Interviewer: The target is a CFEM domain-containing protein from Trichoderma.

Target sequence: MKFSITFITLISTVFGQLGNIPSCAVNCIEQSVVKVTGCGSTDVDCACPHFDDIENDAIPCVISSQGCGPNANHDQIVAAAQDLCAGHE

Starting nanobody, numbered sequentially: EVQLVESGGGLVQPGGSLRLSCAASGGTFSSSFMGWFRQAPGKEREFVAAIRVSRGRIAYADSVKGRFTISADNSKNTAYLQMNSLKPEDTAVYYCAKFGDTDDVDWGQGTLVTVSS

Here is the predicted structure of the unmutated complex.
């Protein structure tokens, strides 16, 4: 029975699929969700009330070479995250 | 076209302080990140600090947090990096950058900071 792997795969794509958040930013955001709030990394109902704190924590990772770098349109990343959180605040 | 002019680099002893300035012309800067990256010899350019006034965002790399302070004066289109408690490891060319609102980065020419006794 391998439903744990299937579960992880489905959960890990939530921010990327539903919010149109670029894959380079997803790991940074998930790490910040857990770090800042203690929510599950993809638990949008838990995380979204803390949007500003999560954004502030995630910015260094997203800007770095481990994330999207400075060449990404960070406005579009923020807008996608805002759209994902609409109705979950 | 946006132009970035950096200043304030120099030679300083360990434990000392420097203040970098980045004056921007040819556009509005409150809607983007303004910040610094640095590149030491033989290393990749790394993020140092950034400020985005329109969203009230300030970010620091872990290696400088608590020692460096970024600020902005929108009336002068200028960002400042106050660097305190400087270490030899902070020795690098510091590049000002404007980024985040497009896919492009506007880079300054760099200012050398040397921390050495």
């Amino acid at each position: 029975m391998k439903f744990s792997i299937t579960f992880i795969t489905l959960i890990s794509t939530v921010f990327g699929q539903l919010g149109n958040i670029p894959s380079c930013a997803v790991n940074c955001i998930e790490q910040s969700v857990v770090k800042v709030t203690g929510c599950g990394s993809t638990d949008v109902d838990c995380a979204c009330p803390h949007f500003d704190d999560i954004e502030n924590d995630a910015i260094p990772c997203v800007i770095s070479s481990q994330g999207c770098g400075p060449n990404a349109n960070h406005d579009q990343i923020v807008a996608a995250a805002q759209d994902l959180c609409a109705g979950h605040e | 076209e946006v132009q970035l002019v950096e200043s304030g680099g120099g030679l300083v002893q360990p434990g000392g302080s420097l203040r970098l300035s980045c004056a921007a012309s040819g556009g509005t800067f409150s809607s983007s990140f303004m910040g610094w990256f640095r590149q030491a010899p033989g290393k990749e350019r790394e993020f140092v600090a950034a400020i985005r006034v329109s969203r009230g965002r300030i970010a620091y790399a872990d290696s400088v947090k608590g020692r460096f302070t970024i600020s902005a004066d929108n009336s002068k289109n200028t960002a400042y990096l106050q660097m305190n408690s400087l270490k030899p490891e902070d020795t690098a060319v510091y590049y000002c950058a404007k980024f985040g609102d497009t896919d492009d980065v506007d880079w300054g020419q760099g200012t050398l900071v040397t921390v050495s006794s």

Designer: All structures and binding effects here are computational predictions, with no experimental measurements behind them.

Interviewer: The first mutant pairs Phe99Val with Asp103His in the binder's CDR3. What do the original residues touch?

Designer: Phe99 rests against the target's Ile63 and Pro70, while Asp103 grazes its loop from Asn71 to Asn73. Predicted affinity is much lower, and no reliable pose emerges. Valine may be too short to replace the ring, but either substitution could be responsible. The starting design remains the template.

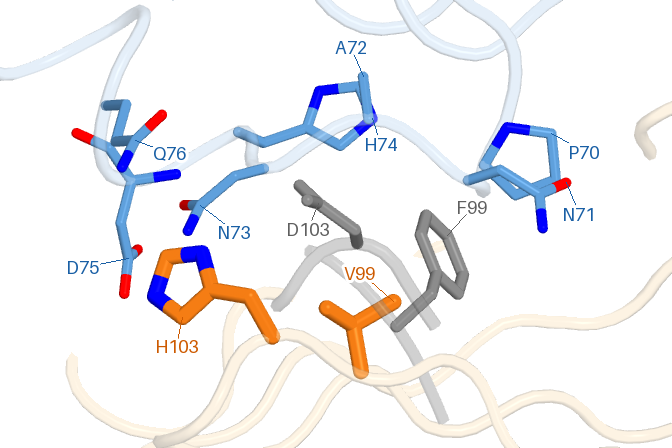
Phe99Val and Asp103His overlaid on the template's pose near target Pro70 to Gln76, with old side chains gray, new ones orange and target residues blue. These views use one predicted model apiece and draw its polar contacts as dashes; some don't hold up in repeat predictions, and the text doesn't count them.

Interviewer: What about Arg52Thr, in CDR2?

Designer: Arg52 forms a salt bridge with the target's Asp75. With threonine, predicted affinity is far lower and the placement is uncertain. A short, neutral side chain probably cannot reach that carboxylate.

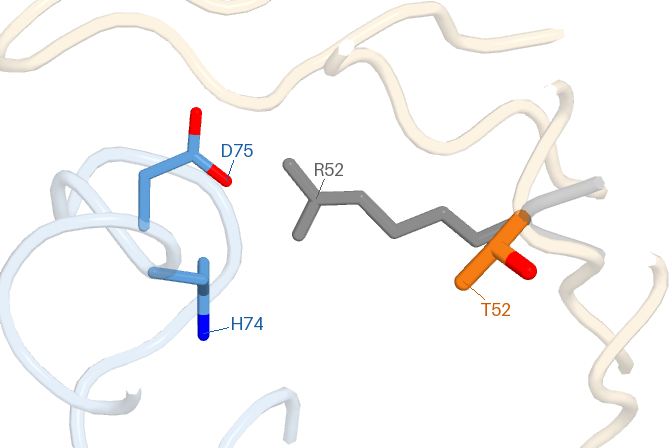
Arg52Thr overlaid on the template's pose beside target His74 and Asp75.

Interviewer: And Phe99Met on its own?

Designer: This replaces the ring lying on the target's Ile63 and Pro70. The result is much lower predicted affinity, without a dependable pose. Methionine is hydrophobic too, so the patch seems to need a broad, rigid face as well.

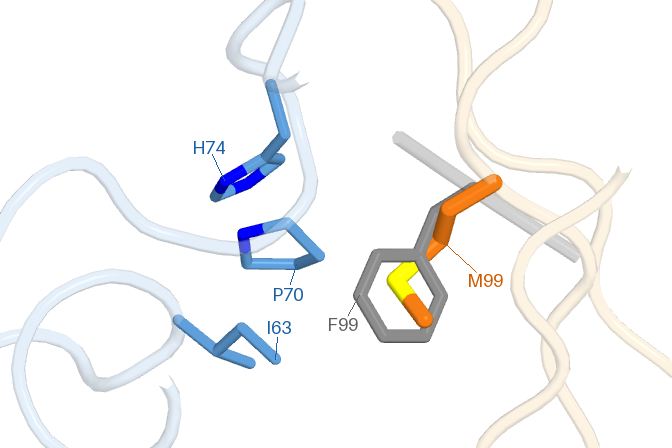
Phe99Met overlaid on the template's pose near target Ile63, Pro70 and His74.

Interviewer: How does Ser32Gly do together with Arg57Lys?

Designer: Ser32, in CDR1, has no lasting contact. Arg57, in CDR2, makes salt bridges to the target's Asp52 and Glu55, a hydrogen bond to Asn56, and packs against Glu55, Asn56 and Ile59. Predicted affinity is higher, and this mutant becomes the template.

Gly32 just brushes Asp75. Lys57 keeps the Glu55 packing and the Asn56 hydrogen bond but loses the salt bridges, so the contacts don't explain the gain. Neither substitution can be credited alone.

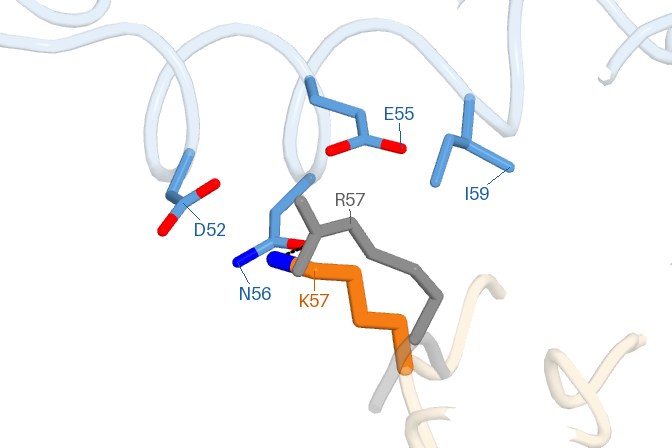
Arg57Lys with target Asp52, Glu55, Asn56 and Ile59.

Interviewer: What happens with Thr102Val, in CDR3?

Designer: Thr102 only skims the target's Ala72 and Asn73. Predicted affinity comes out lower, so threonine stays. Valine makes similarly faint contact, now including Asn71, and the binder's Asp104 gains a backbone hydrogen bond to Asn71. Perhaps a hydroxyl suits this polar setting better than a methyl, though the contacts give no clear reason.

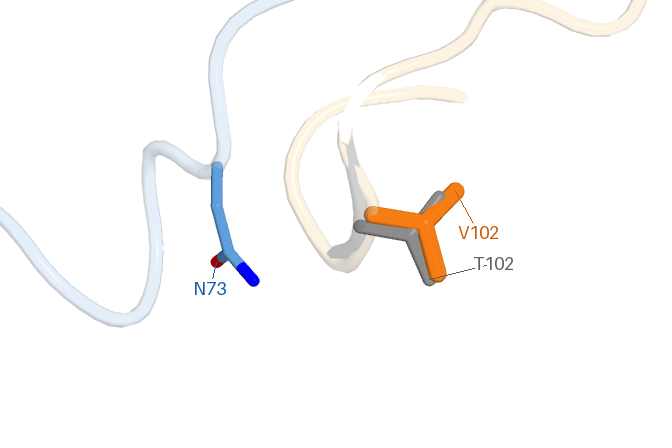
Thr102Val beside target Asn73.

Interviewer: Suppose the substitution is Arg52Tyr.

Designer: In the current template, Arg52 has salt bridges to both Glu55 and Asp75 on the target. Tyrosine gives higher predicted affinity and is carried forward.

It hydrogen-bonds to Asp75 and packs against it. Elsewhere, the binder's Arg55 picks up a salt bridge to Asp75 and Phe33 settles against His74, while Asp103 loses a hydrogen bond to the backbone of Asn73. Tyrosine probably offers both reach and packing surface, with Arg55 supplying the charge.

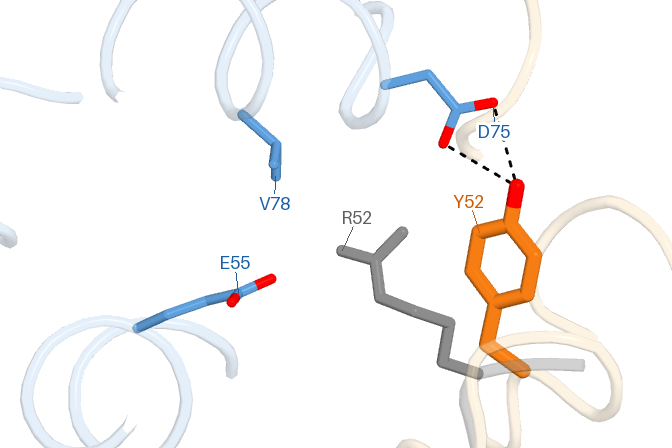
Arg52Tyr with target Glu55, Asp75 and Val78.

Interviewer: What does Arg55His do, also in CDR2?

Designer: It replaces the arginine now paired with the target's Asp75. Predicted affinity is lower, and the template keeps Arg55. Histidine holds no stable contact, plausibly because it is shorter and mostly uncharged at neutral pH.

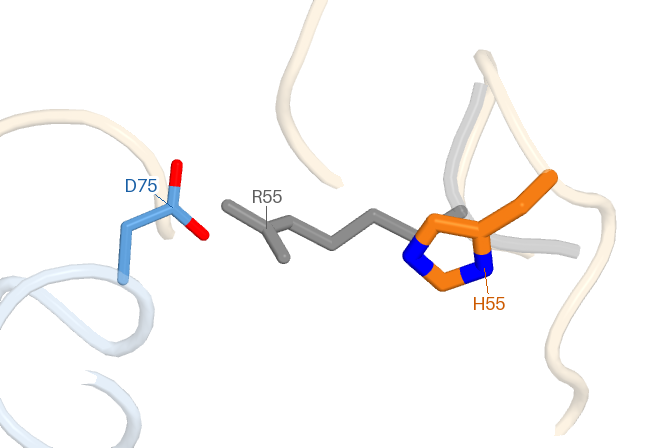
Arg55His near target Asp75.

Interviewer: And Ser30Gly, in CDR1?

Designer: Ser30 has no consistent contact with the target. Predicted affinity is essentially unchanged, so serine stays. Glycine makes no steady contact either, which suggests this side chain contributes little to the interface.

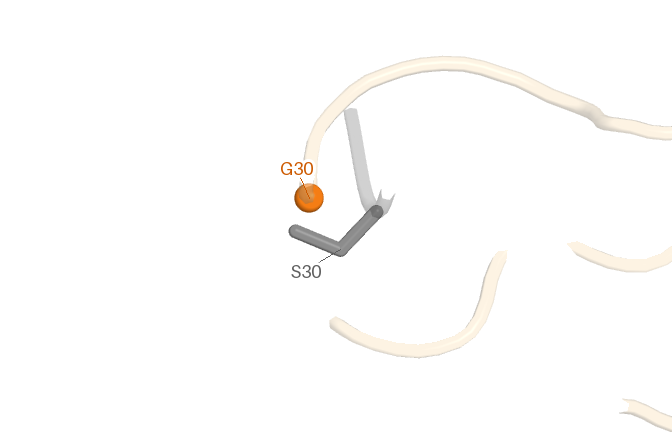
Ser30Gly, with no target residue close enough to be drawn.

Interviewer: What if Tyr52Thr comes with Arg55Ala?

Designer: Both original residues engage the target's Asp75, the tyrosine through a hydrogen bond and packing, the arginine through a salt bridge. Predicted affinity ends up far lower. Neither replacement maintains contact, and the binder's Trp107 also comes away from Pro70. Stripping two partners from Asp75 is the likely cause, though their shares can't be separated.

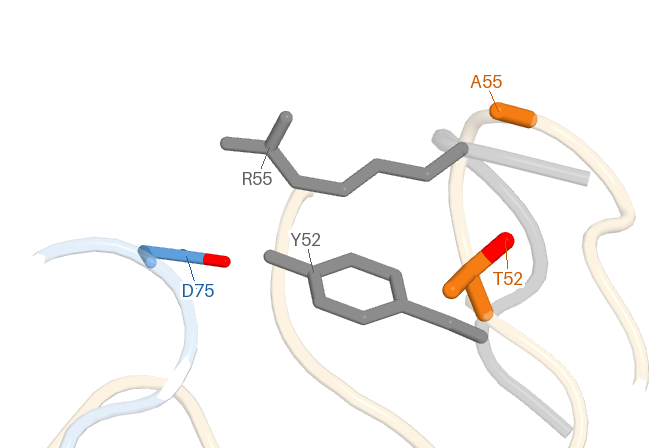
Tyr52Thr and Arg55Ala near target Asp75.

Interviewer: How about Tyr52Ile alone?

Designer: That exchanges the side chain that packs against and hydrogen-bonds to the target's Asp75. Much lower predicted affinity follows, with no trustworthy pose. Isoleucine, like threonine, is short and branches close to the backbone. Arginine and tyrosine both carry a hydrogen-bond donor far out, which appears to be what this position needs.

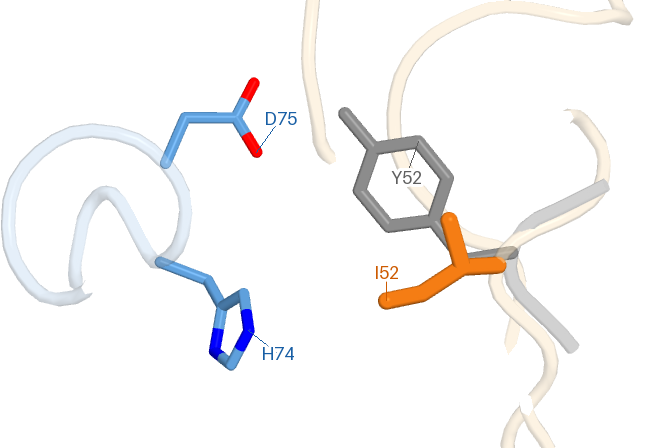
Tyr52Ile overlaid on the template's pose beside target His74 and Asp75.

Interviewer: Take Gly100Asn with Asp103Gly, both in CDR3.

Designer: Gly100 hydrogen-bonds to the target's His74 and Asp75, backbone to backbone. Asp103 lightly touches Asn71 and Asn73. For this pair, predicted affinity is far lower and the binder has no well-defined position. A side chain at 100 might obstruct the close backbone approach, but glycine at 103 could also loosen the loop.

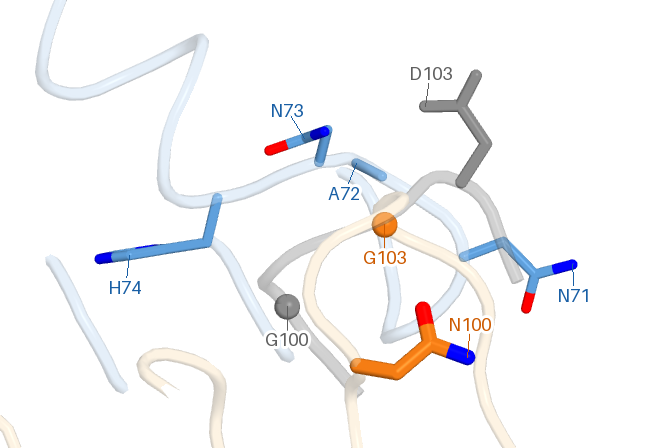
Gly100Asn and Asp103Gly overlaid on the template's pose near target Asn71 to His74.

Interviewer: What comes of Phe99Ser plus Gly100Ile?

Designer: These neighbours supply the packing on the target's Ile63 and Pro70 and the backbone bonds to His74 and Asp75, respectively. The mutant has much lower predicted affinity and no credible pose. Serine gives up the hydrophobic face while isoleucine adds bulk at a close approach, and either might be enough.

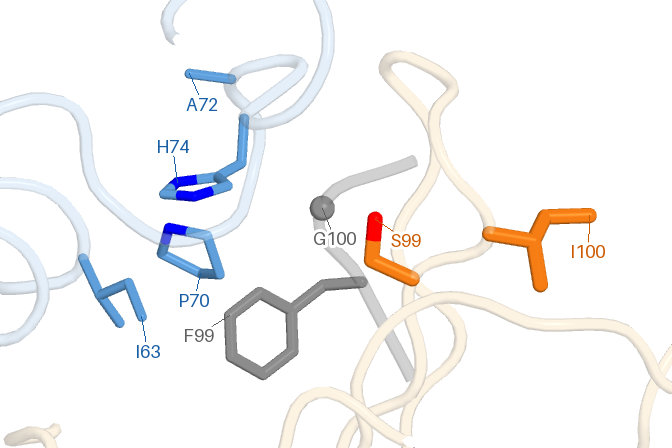
Phe99Ser and Gly100Ile overlaid on the template's pose near target Ile63, Pro70, Ala72 and His74.

Interviewer: And Phe33Val with Asp101Glu?

Designer: Phe33, in CDR1, lies against the target's Ile59, Ile63 and His74. Asp101, in CDR3, is in marginal contact with Asn73 and Asp75. Predicted affinity is again far lower, with the pose unresolved. Valine may leave a gap over the hydrophobic patch, although the longer acid near Asp75 could contribute.

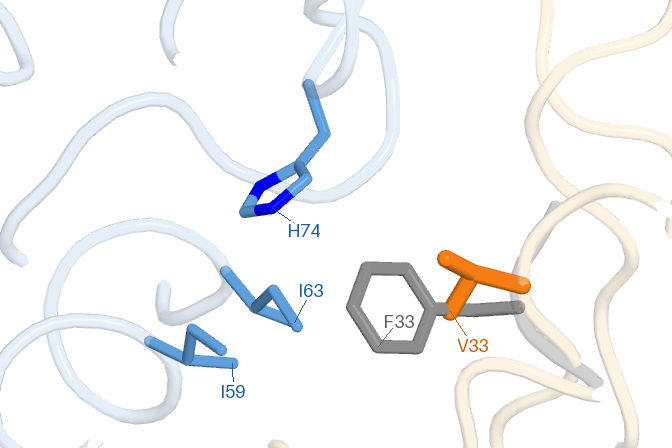
Phe33Val overlaid on the template's pose near target Ile59, Ile63 and His74.

Interviewer: Where does Phe99Trp land?

Designer: It enlarges the ring covering the target's Ile63 and Pro70. Predicted affinity is lower, so phenylalanine stays. Tryptophan still packs on both residues, and the binder's Tyr52 gains contact with His74. An aromatic face seems to preserve the pose where methionine doesn't, but the larger ring may fit less neatly.

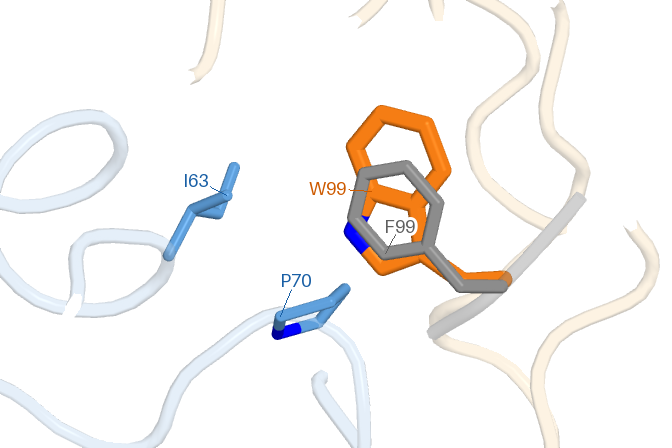
Phe99Trp against target Ile63 and Pro70.

Interviewer: What about combining Phe99Tyr and Gly100Glu?

Designer: The residues replaced are again the ring on the target's Ile63 and Pro70 and the glycine bonded to its backbone at His74 and Asp75. Together the substitutions leave predicted affinity much lower, and no convincing pose is found. Glutamate could crowd the backbone and repel Asp75. Tyrosine's own effect can't be read from this pair.

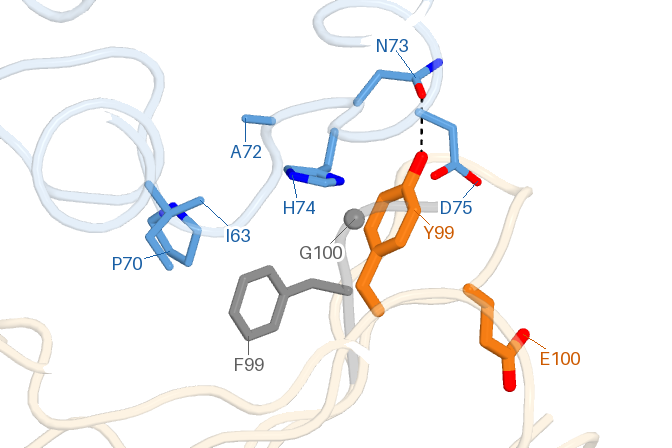
Phe99Tyr and Gly100Glu with target Ile63, Pro70 and Ala72 to Asp75.

Interviewer: And two serines, Gly100Ser and Asp103Ser?

Designer: Gly100 makes those backbone bonds to the target's His74 and Asp75, and Asp103 skims Asn71 and Asn73. Predicted affinity is far lower, with no settled placement. Even a small side chain may be too much at 100, though losing the aspartate could matter too.

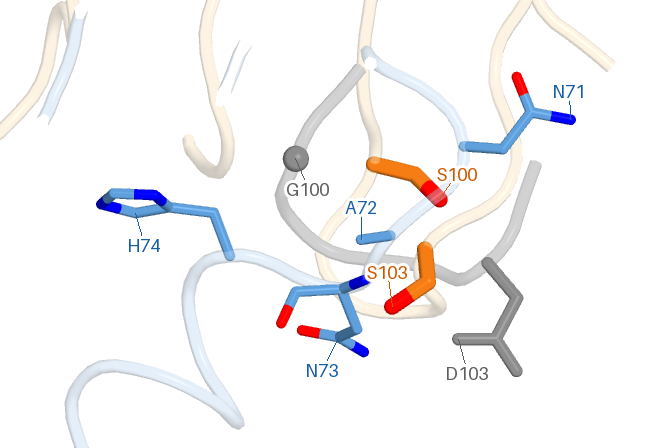
Gly100Ser and Asp103Ser overlaid on the template's pose near target Asn71 to His74.

Interviewer: How does Phe33Met fare?

Designer: Phe33 spans the target's Ile59, Ile63 and His74. With methionine there, predicted affinity is higher, and this mutant takes over as the template.

Met33 keeps Ile63 and His74 but lets go of Ile59. The backbone of the binder's Gly32 now hydrogen-bonds to Asp75, and Tyr52 packs against His74 and bonds to its backbone, while Arg55 loses its Asp75 salt bridge. A long, flexible side chain may still cover the patch while letting its neighbours sit closer.

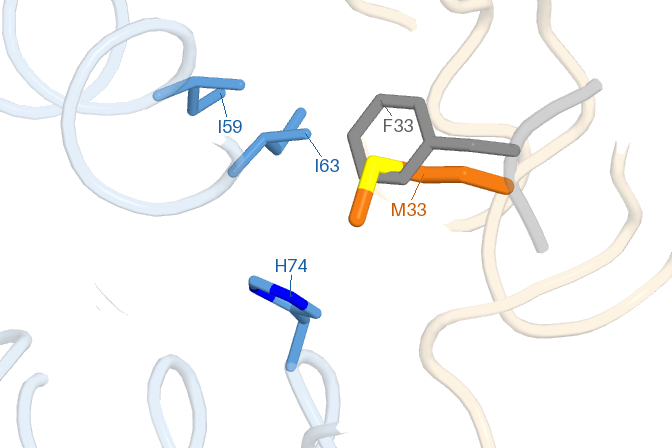
Phe33Met with target Ile59, Ile63 and His74.

Interviewer: And Gly100Ile by itself?

Designer: It puts a branched side chain on the residue whose backbone pairs with the target's His74 and Asp75. Predicted affinity is much lower, and the pose becomes unreliable. This time the loss belongs to position 100 alone. Glycine probably allows a close approach or a loop shape that other residues can't, which fits every mutant altered there.

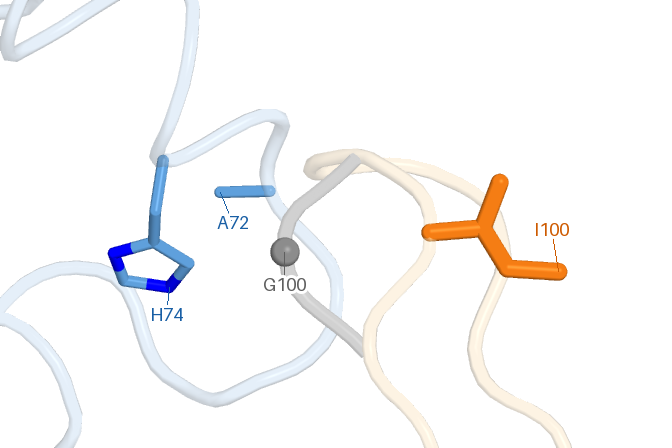
Gly100Ile overlaid on the template's pose near target Ala72 and His74.

Interviewer: Which design comes out best overall?

Designer: The one carrying Ser32Gly, Phe33Met, Arg52Tyr and Arg57Lys. Its predicted affinity is far higher than the starting nanobody's, and its interface is modelled with confidence.

Final sequence: EVQLVESGGGLVQPGGSLRLSCAASGGTFSSGMMGWFRQAPGKEREFVAAIYVSRGKIAYADSVKGRFTISADNSKNTAYLQMNSLKPEDTAVYYCAKFGDTDDVDWGQGTLVTVSS

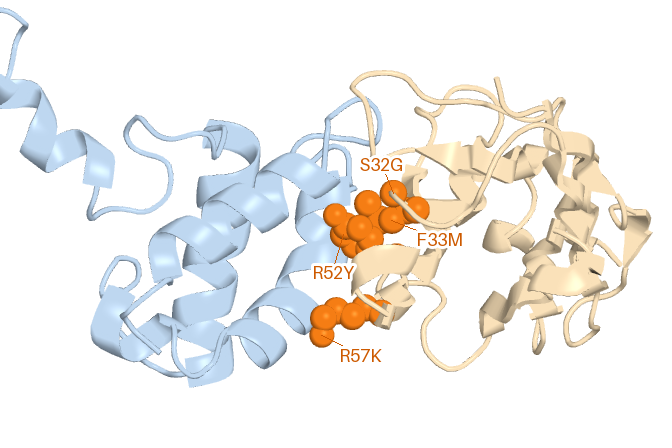
The final complex, with the target pale blue, the binder pale orange and side chains that differ from the start as orange spheres.

Interviewer: So what does this target want from a binder?

Designer: The predictions favor hydrophobic cover over the target's Ile59, Pro60, Ile63 and Pro70. Phenylalanine is the best residue tried at binder position 99, and flexible methionine at 33. The binder's Phe37, Phe47, Ala59, Val105 and Trp107 complete that surface, though none is varied here.

At the target's His74 and Asp75, they favor close hydrogen bonding: glycine at binder position 100 for the backbone pairing, and tyrosine at 52 for a ring with a far-reaching donor. The backbone of Gly32 joins in, while Asp101 and Asp103 bond to the target's Asn73.

Around the target's acidic Glu55, they favor long, positive side chains. In the final model, the binder's Arg55 and Lys57 both form salt bridges with it, and Lys57 also hydrogen-bonds to Asn56.

They weigh against short, branched residues at binder position 52, histidine at 55, methionine or tryptophan at 99, valine at 102, and a side chain at 100, where the evidence is clearest for isoleucine.